# Substitutions in a minibinder against an Hpt domain

The target was an Hpt (histidine phosphotransfer) domain-containing protein from Burkholderiales, and the sequence used may be one domain of it.

Target sequence: MSHTSPSEPPIDLQVLPDLTGCDDAMRDEFLADFRVTASESRDMLRQAMDAGDAAALASAAHRIKSSARYMGAMPLGQMSERLEQAGERADLDGARALLAQWHSEWQRVDGFIAGHLGLG

Starting binder, 67 residues: MSEEERKDLIEFLKDMKEDFEGFKEKRIREKKESGDDSDLEPFIEKIEKVAQDIENLGKKIEELENQ

The site was mostly helical. It combined hydrophobic target residues (L16, L19, M26, F30, Y70, M71) with acidic ones (E29, D33 and loop residue D23) and a polar stretch (H62, R63, S66, R69). The binder faced it with helices 1 and 2.

All structures and binding effects here were computed, not measured. Substitutions always refer to the binder, and each variant was built on and compared with the best design up to that point, called the template.

## F23Y/K60R

In helix 1, F23 lay against target F30 and D33, while K60 in helix 2 had no lasting target contact. The variant scored far below the template. It could not be placed reliably on the target, and the pairing left the responsible substitution uncertain.

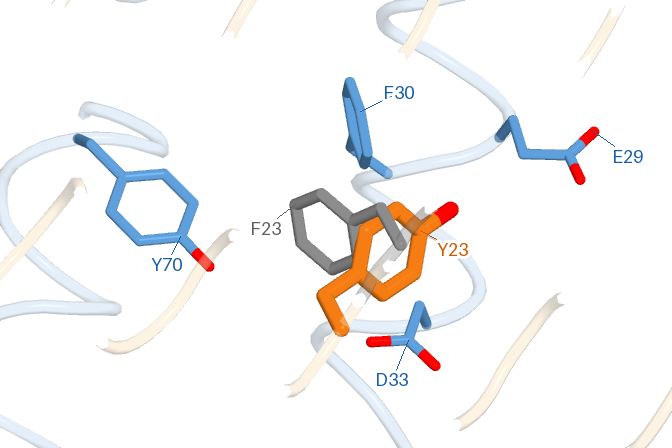
F23Y near target E29, F30, D33 and Y70, with the old side chain gray, the new one orange and target residues blue. The close-ups each come from a single predicted structure, whose polar contacts are dashed; the discussion ignores those that don't recur across predictions.

## F23Y

The same ring beside target F30 and D33 was changed alone. Predicted binding was again much weaker, with no dependable bound structure, so F23Y was sufficient for the loss. Tyrosine adds only a hydroxyl, which may have lacked room or a hydrogen-bond partner here.

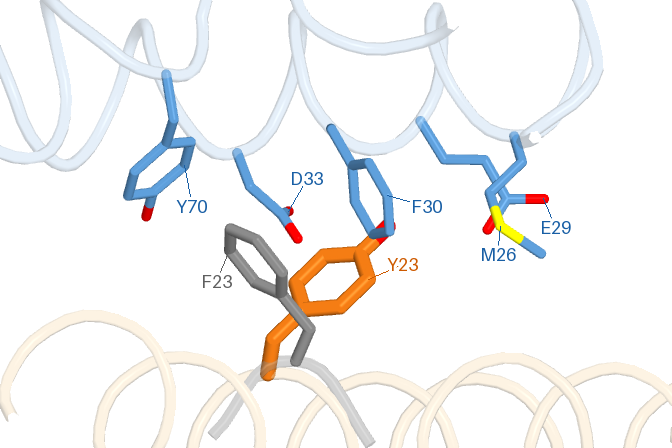
F23Y, with the variant laid onto the earlier design's pose, near target M26, E29, F30, D33 and Y70.

## E11L/F43M

E11 in helix 1 touched and hydrogen-bonded to target H62, and F43 in helix 2 rested on target M26 and F30. This variant was superior by the score and became the template. L11 touched H62 without the hydrogen bond, while M43 kept the old contacts and reached target E29. A flexible methionine may have fitted this surface better than a rigid ring, but neither substitution was isolated.

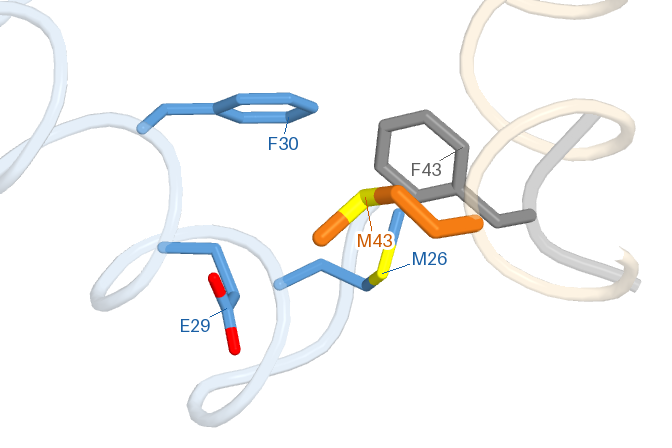
F43M with target M26, E29 and F30.

## P42E/M43F

P42 in helix 2 had no steady partner, and M43 lay across target M26, E29 and F30. The pair was predicted to bind more weakly. E42 also stayed off the target, and the restored F43 touched only M26. Despite new contacts elsewhere, including a salt bridge from binder K46 to target D23, the result was consistent with a preference for methionine at 43, though P42E could have contributed.

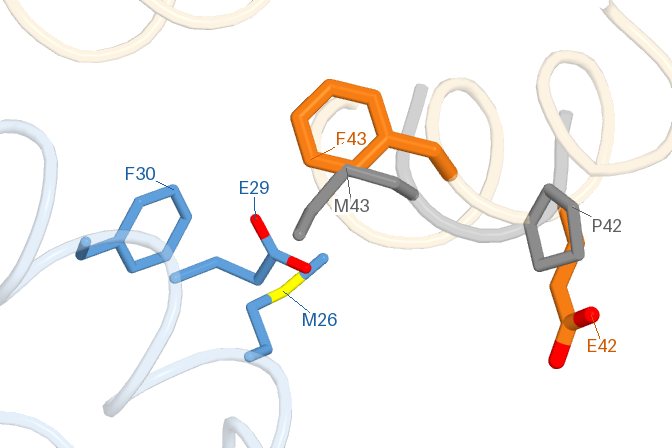
M43F and P42E with target M26, E29 and F30.

## L11S

L11 leaned against target H62. With serine there, the variant scored above the template and replaced it. S11 hydrogen-bonded to H62, and binder K46 gained a hydrogen bond to the backbone of target T20. A small, uncharged polar group probably suited the histidine better than a hydrocarbon did.

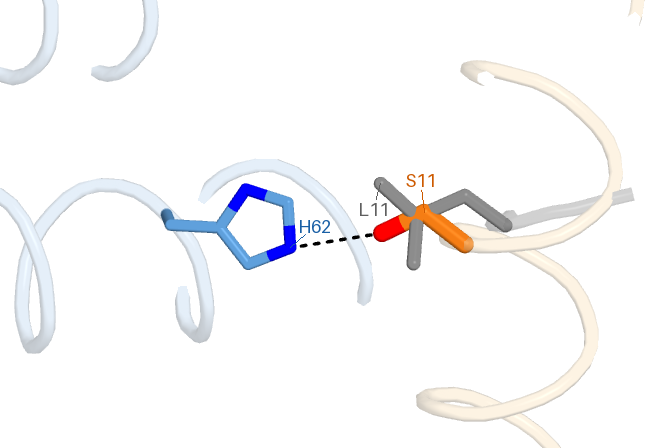
L11S with target H62.

## K26R

K26 in helix 1 formed a salt bridge with target D33. Arginine made predicted binding much weaker. R26 kept the bridge, but binder R27 lost its own to D33, F23 left target M71 and M43 left target M26, while other nonpolar contacts appeared. The bulkier guanidinium group may have unsettled its neighbors even though the charge was conserved.

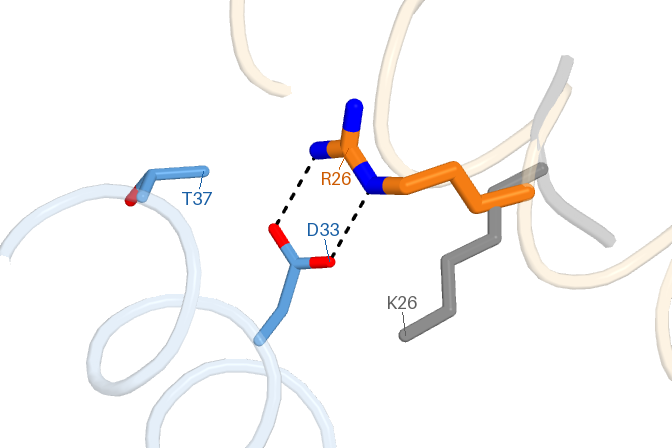
K26R with target D33 and T37.

## E18L/F20Y

Both positions were in helix 1, where E18 had no consistent target contact and F20 sat against target F30 and Y70. The variant was far inferior by the score, and its position on the target was uncertain. A hydroxyl pushed into an aromatic patch was a plausible cause, although E18L could not be excluded.

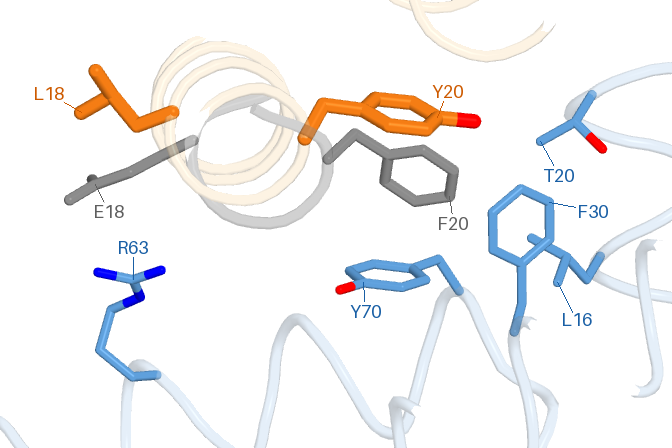
F20Y and E18L, with the variant laid onto the earlier design's pose, near target L16, T20, F30, R63 and Y70.

## R27K/K59E

R27 in helix 1 formed salt bridges with target E29 and D33, whereas K59 in helix 2 had no regular partner. The variant scored below the template. K27 reached only E29, E59 stayed off the target, and binder F23 lost target M71. Arginine's broad charged group may have spanned the acids better than lysine could, though the charge reversal at 59 was not tested separately.

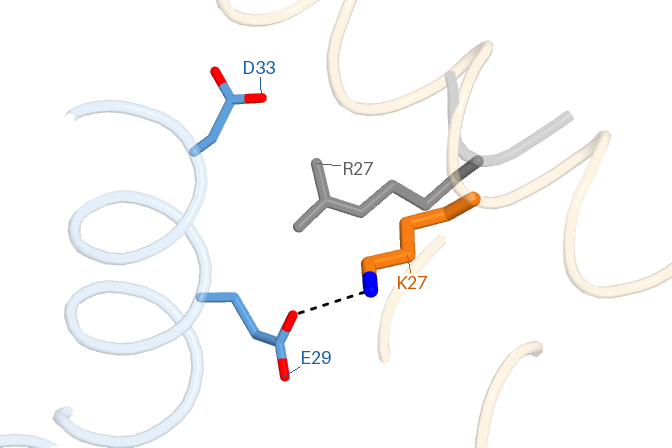
R27K with target E29 and D33.

## F12R

F12 in helix 1 nestled against target S66, R69 and Y70. The arginine variant was predicted to bind far more weakly, and no trustworthy complex emerged. The substitution removed an aromatic surface and put a positive charge near R69, either of which could have disrupted the site.

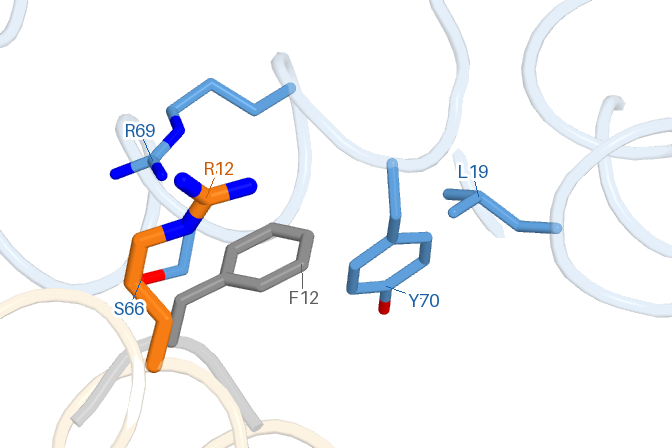
F12R, with the variant laid onto the earlier design's pose, near target L19, S66, R69 and Y70.

## E18P/F20H

E18 still lacked a steady partner, and F20 contacted target F30 and Y70. This pair scored far below the template and gave no reliable binding mode. Proline cannot donate the backbone hydrogen bond a helix needs, and histidine is smaller and more polar than phenylalanine, so either could have been responsible.

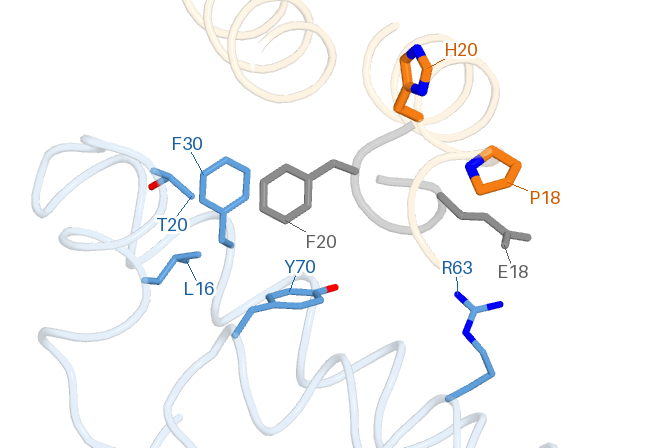
F20H and E18P, with the variant laid onto the earlier design's pose, near target L16, T20, F30, R63 and Y70.

## E4K/D53I

Neither E4, near the N-terminus, nor D53, in helix 2, made a lasting target contact. Predicted binding was stronger, and the variant became the template. K4 remained free, but I53 settled against target T20 and F30. Binder K46 and K49 gained salt bridges to target E29 and D23, respectively, while binder D8 lost its bridges to target K65 and R69, and M43 left target M26. Extending the hydrophobic interface with isoleucine was the likeliest explanation, although E4K came with it.

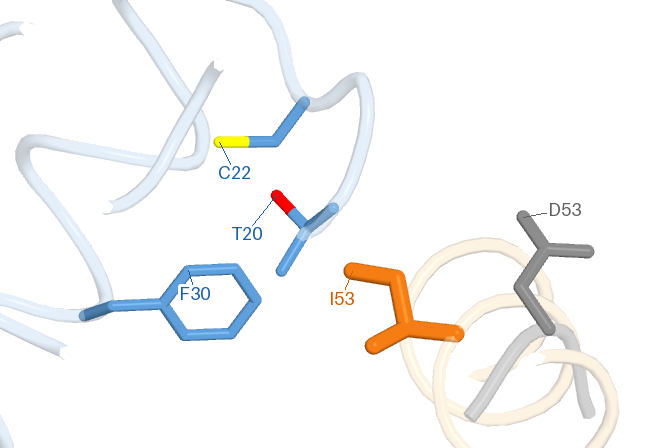
D53I, with the old binder laid onto the new pose, near target T20, C22 and F30.

## E18P/V50F

In the new template, E18 formed a salt bridge with target R63, and V50 in helix 2 touched target F30. The variant was much inferior by the score. P18 lost the bridge, and F50 reached target M26 as well as F30, while binder K46 lost its contact with M26 and F12 left target S66. A proline-distorted helix, crowding by the larger ring, or both could have been at fault.

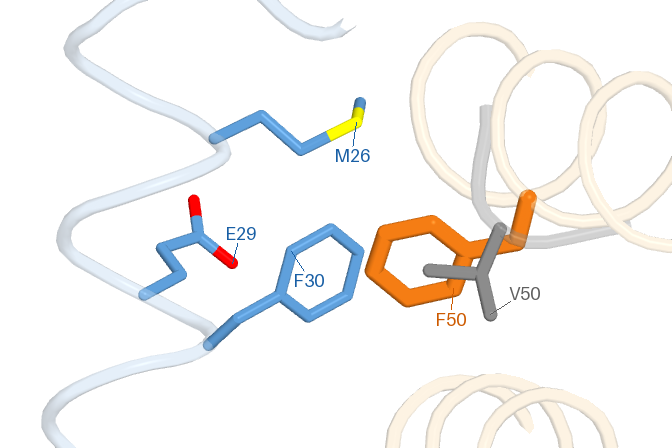
V50F with target M26, E29 and F30.

## F12M/I53N

F12 contacted target S66, R69 and Y70, and I53 lay on target T20 and F30. Together the substitutions made predicted binding much weaker. M12 kept the same neighbors, while N53 traded its nonpolar contacts for a hydrogen bond to the T20 backbone. Binder D8 also came close to the like-charged target E81. Losing the ring at 12 or the hydrophobic cover at 53 may have cost more than that hydrogen bond repaid.

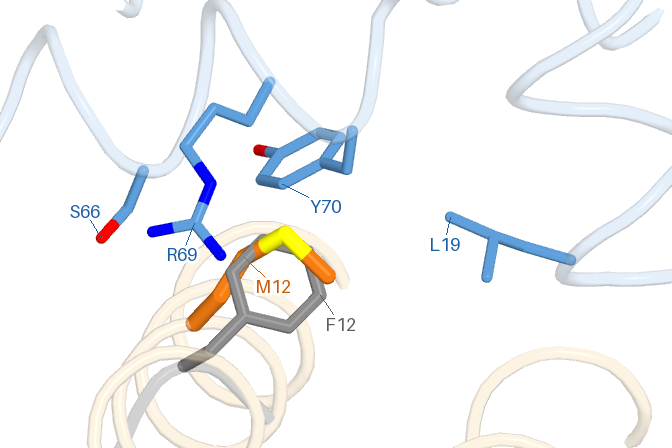
F12M with target L19, S66, R69 and Y70.

## M16L/K26Y

M16 in helix 1 touched target L19 and Y70, and K26 paired with target D33. The variant scored far below the template. L16 retained methionine's partners, but Y26 held no steady contact, and binder D15 and E18 lost their links to target H62 and R63, respectively. The missing D33 salt bridge was an obvious suspect, though leucine's different shape may also have mattered.

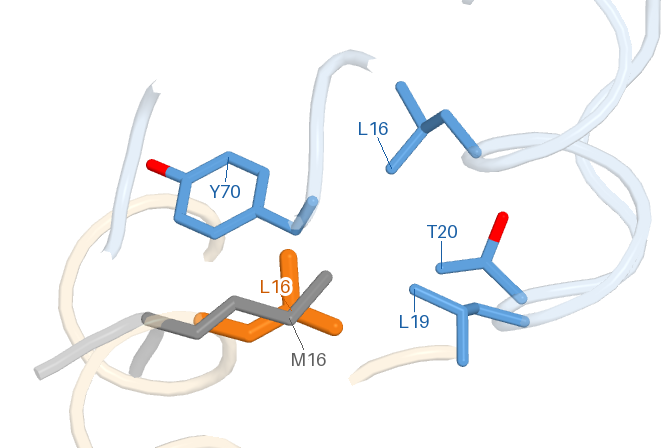
M16L with target L16, L19, T20 and Y70.

## M16I

Here M16, between target L19 and Y70, was changed alone. Isoleucine was inferior by the score. It kept Y70 but lost L19, and a new contact between binder F20 and target L16 did not compensate. The shorter, β-branched side chain probably lacked methionine's reach.

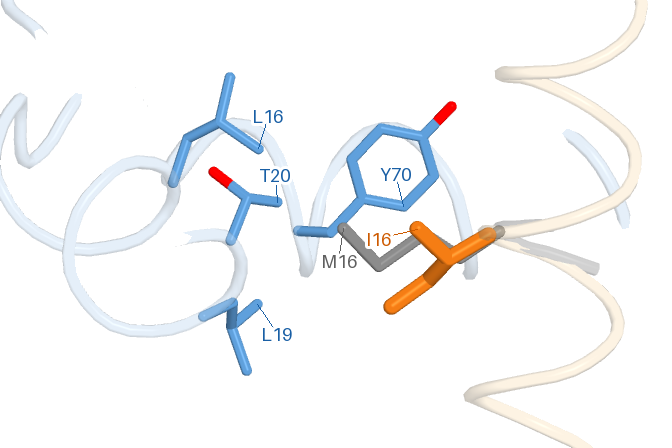
M16I with target L16, L19, T20 and Y70.

## D15E/E18Y

D15 in helix 1 hydrogen-bonded to target H62 and S66, and E18 bridged to target R63. Predicted binding was essentially unchanged, and the template was kept. E15 preserved the hydrogen bonds and also rested against H62, while Y18 only grazed R63 and binder F12 lost S66. Either the bridge at 18 was dispensable or the longer acid at 15 offset its loss.

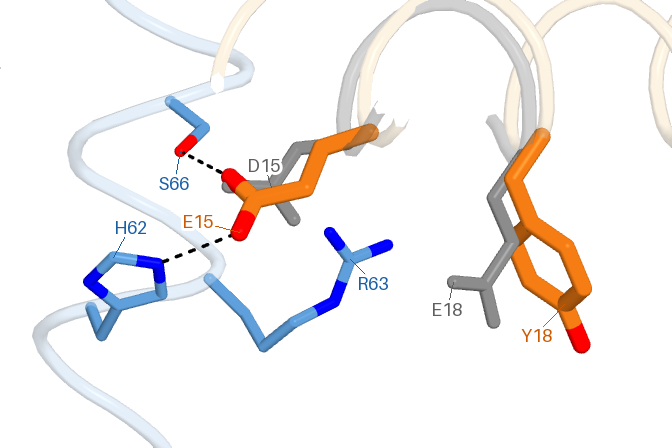
D15E and E18Y with target H62, R63 and S66.

## F12V/F20D

F12 met target S66, R69 and Y70, and F20 met target F30 and Y70. This variant was predicted to bind much more weakly. V12 reached only R69. D20 kept its neighbors and hydrogen-bonded to Y70, but binder D19 lost its hold on that tyrosine. Removing both rings probably stripped away much of the hydrophobic contact, and burying an acid could have added to the cost.

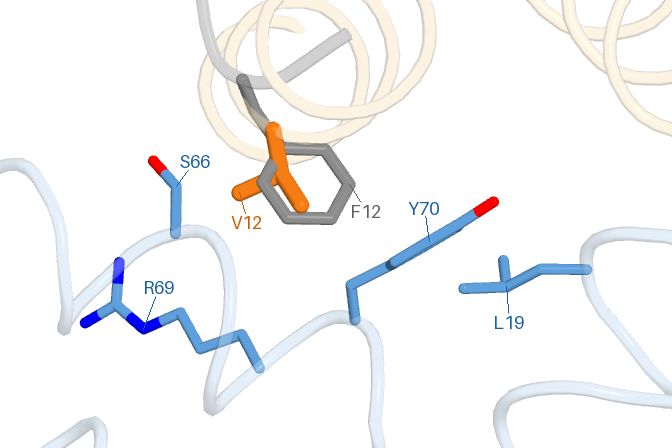
F12V with target L19, S66, R69 and Y70.

## S11E/K26R

S11 by now only brushed target H62, and K26 formed its salt bridge with target D33. The pair scored below the template. E11 likewise skimmed H62 and R26 kept the bridge, but binder F12, E18 and F23 lost target S66, R63 and M71, respectively. The direction agreed with K26R alone, although the contacts did not explain why this loss was smaller.

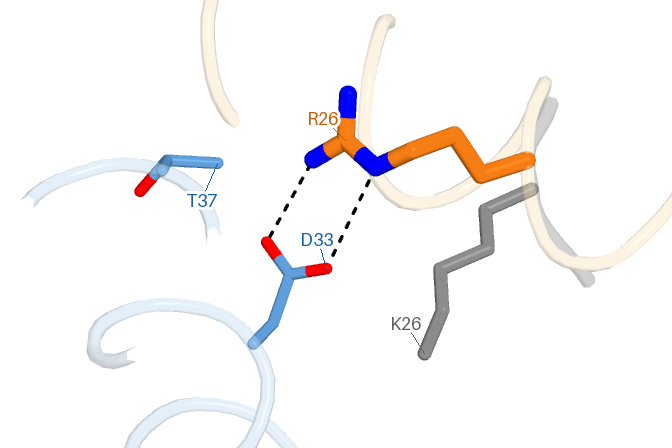
K26R with target D33 and T37.

## F12M/D19M

F12 lay against target S66, R69 and Y70. D19, also in helix 1, bridged to target R63 and both touched and hydrogen-bonded to target Y70. Predicted binding was far weaker. The binder shifted, M12 lost S66, and M19 made only nonpolar contacts, with target L16, F30 and Y70. Binder K4 and D8 approached like charges at target K65 and E81, respectively. D19's polar bonds may have fixed the binder's orientation, but F12M shared the suspicion.

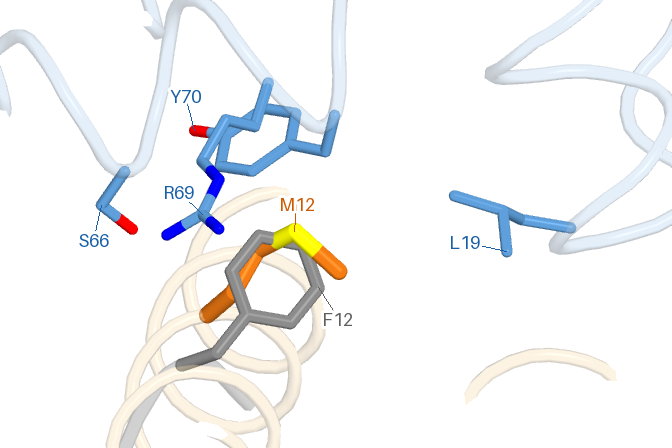
F12M with target L19, S66, R69 and Y70.

## The final design

The best design overall was the E4K/D53I variant, which carried E4K/E11S/F43M/D53I relative to the start. It scored far above the starting binder, and its interface was modelled with confidence.

Final binder: MSEKERKDLISFLKDMKEDFEGFKEKRIREKKESGDDSDLEPMIEKIEKVAQIIENLGKKIEELENQ

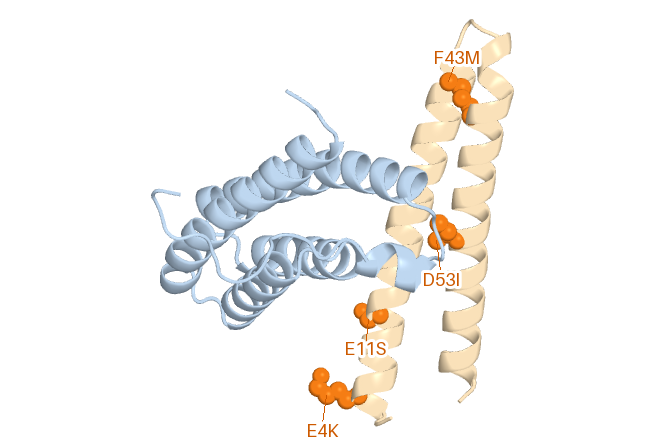
The whole final complex, with the target pale blue, the binder pale orange and side chains that differ from the start as orange spheres.

## What this target wants from a binder

The predictions favored a hydrophobic center, with binder F12, F20 and F23 against the surface around target F30 and Y70, and M16 reaching target L19. Every variant that replaced one of those phenylalanines scored far lower, though only F12R and F23Y were tested alone. On helix 2, the preferred design covered target F30 with a compact V50 and an aliphatic I53, which also reached target T20.

Around that center, the models favored complementary charges of particular shapes: binder K26 at target D33, R27 across target E29 and D33, and K46 and K49 at target E29 and D23. At the other end, binder D19 engaged target R63 and Y70, and an acid at 15 hydrogen-bonded to target H62 and S66. Serine was preferred to leucine at binder position 11 and methionine tentatively to phenylalanine at 43, though neither held a firm contact in the final model.

The predictions argued against adding polar or charged groups at the binder's aromatic positions, against isoleucine at 16, and against arginine at 26 despite its matching charge. Less certainly, because they were tested only in pairs, they disfavored proline at 18, a bulky ring at 50, a polar residue at 53 and the loss of charge at 19 or 26.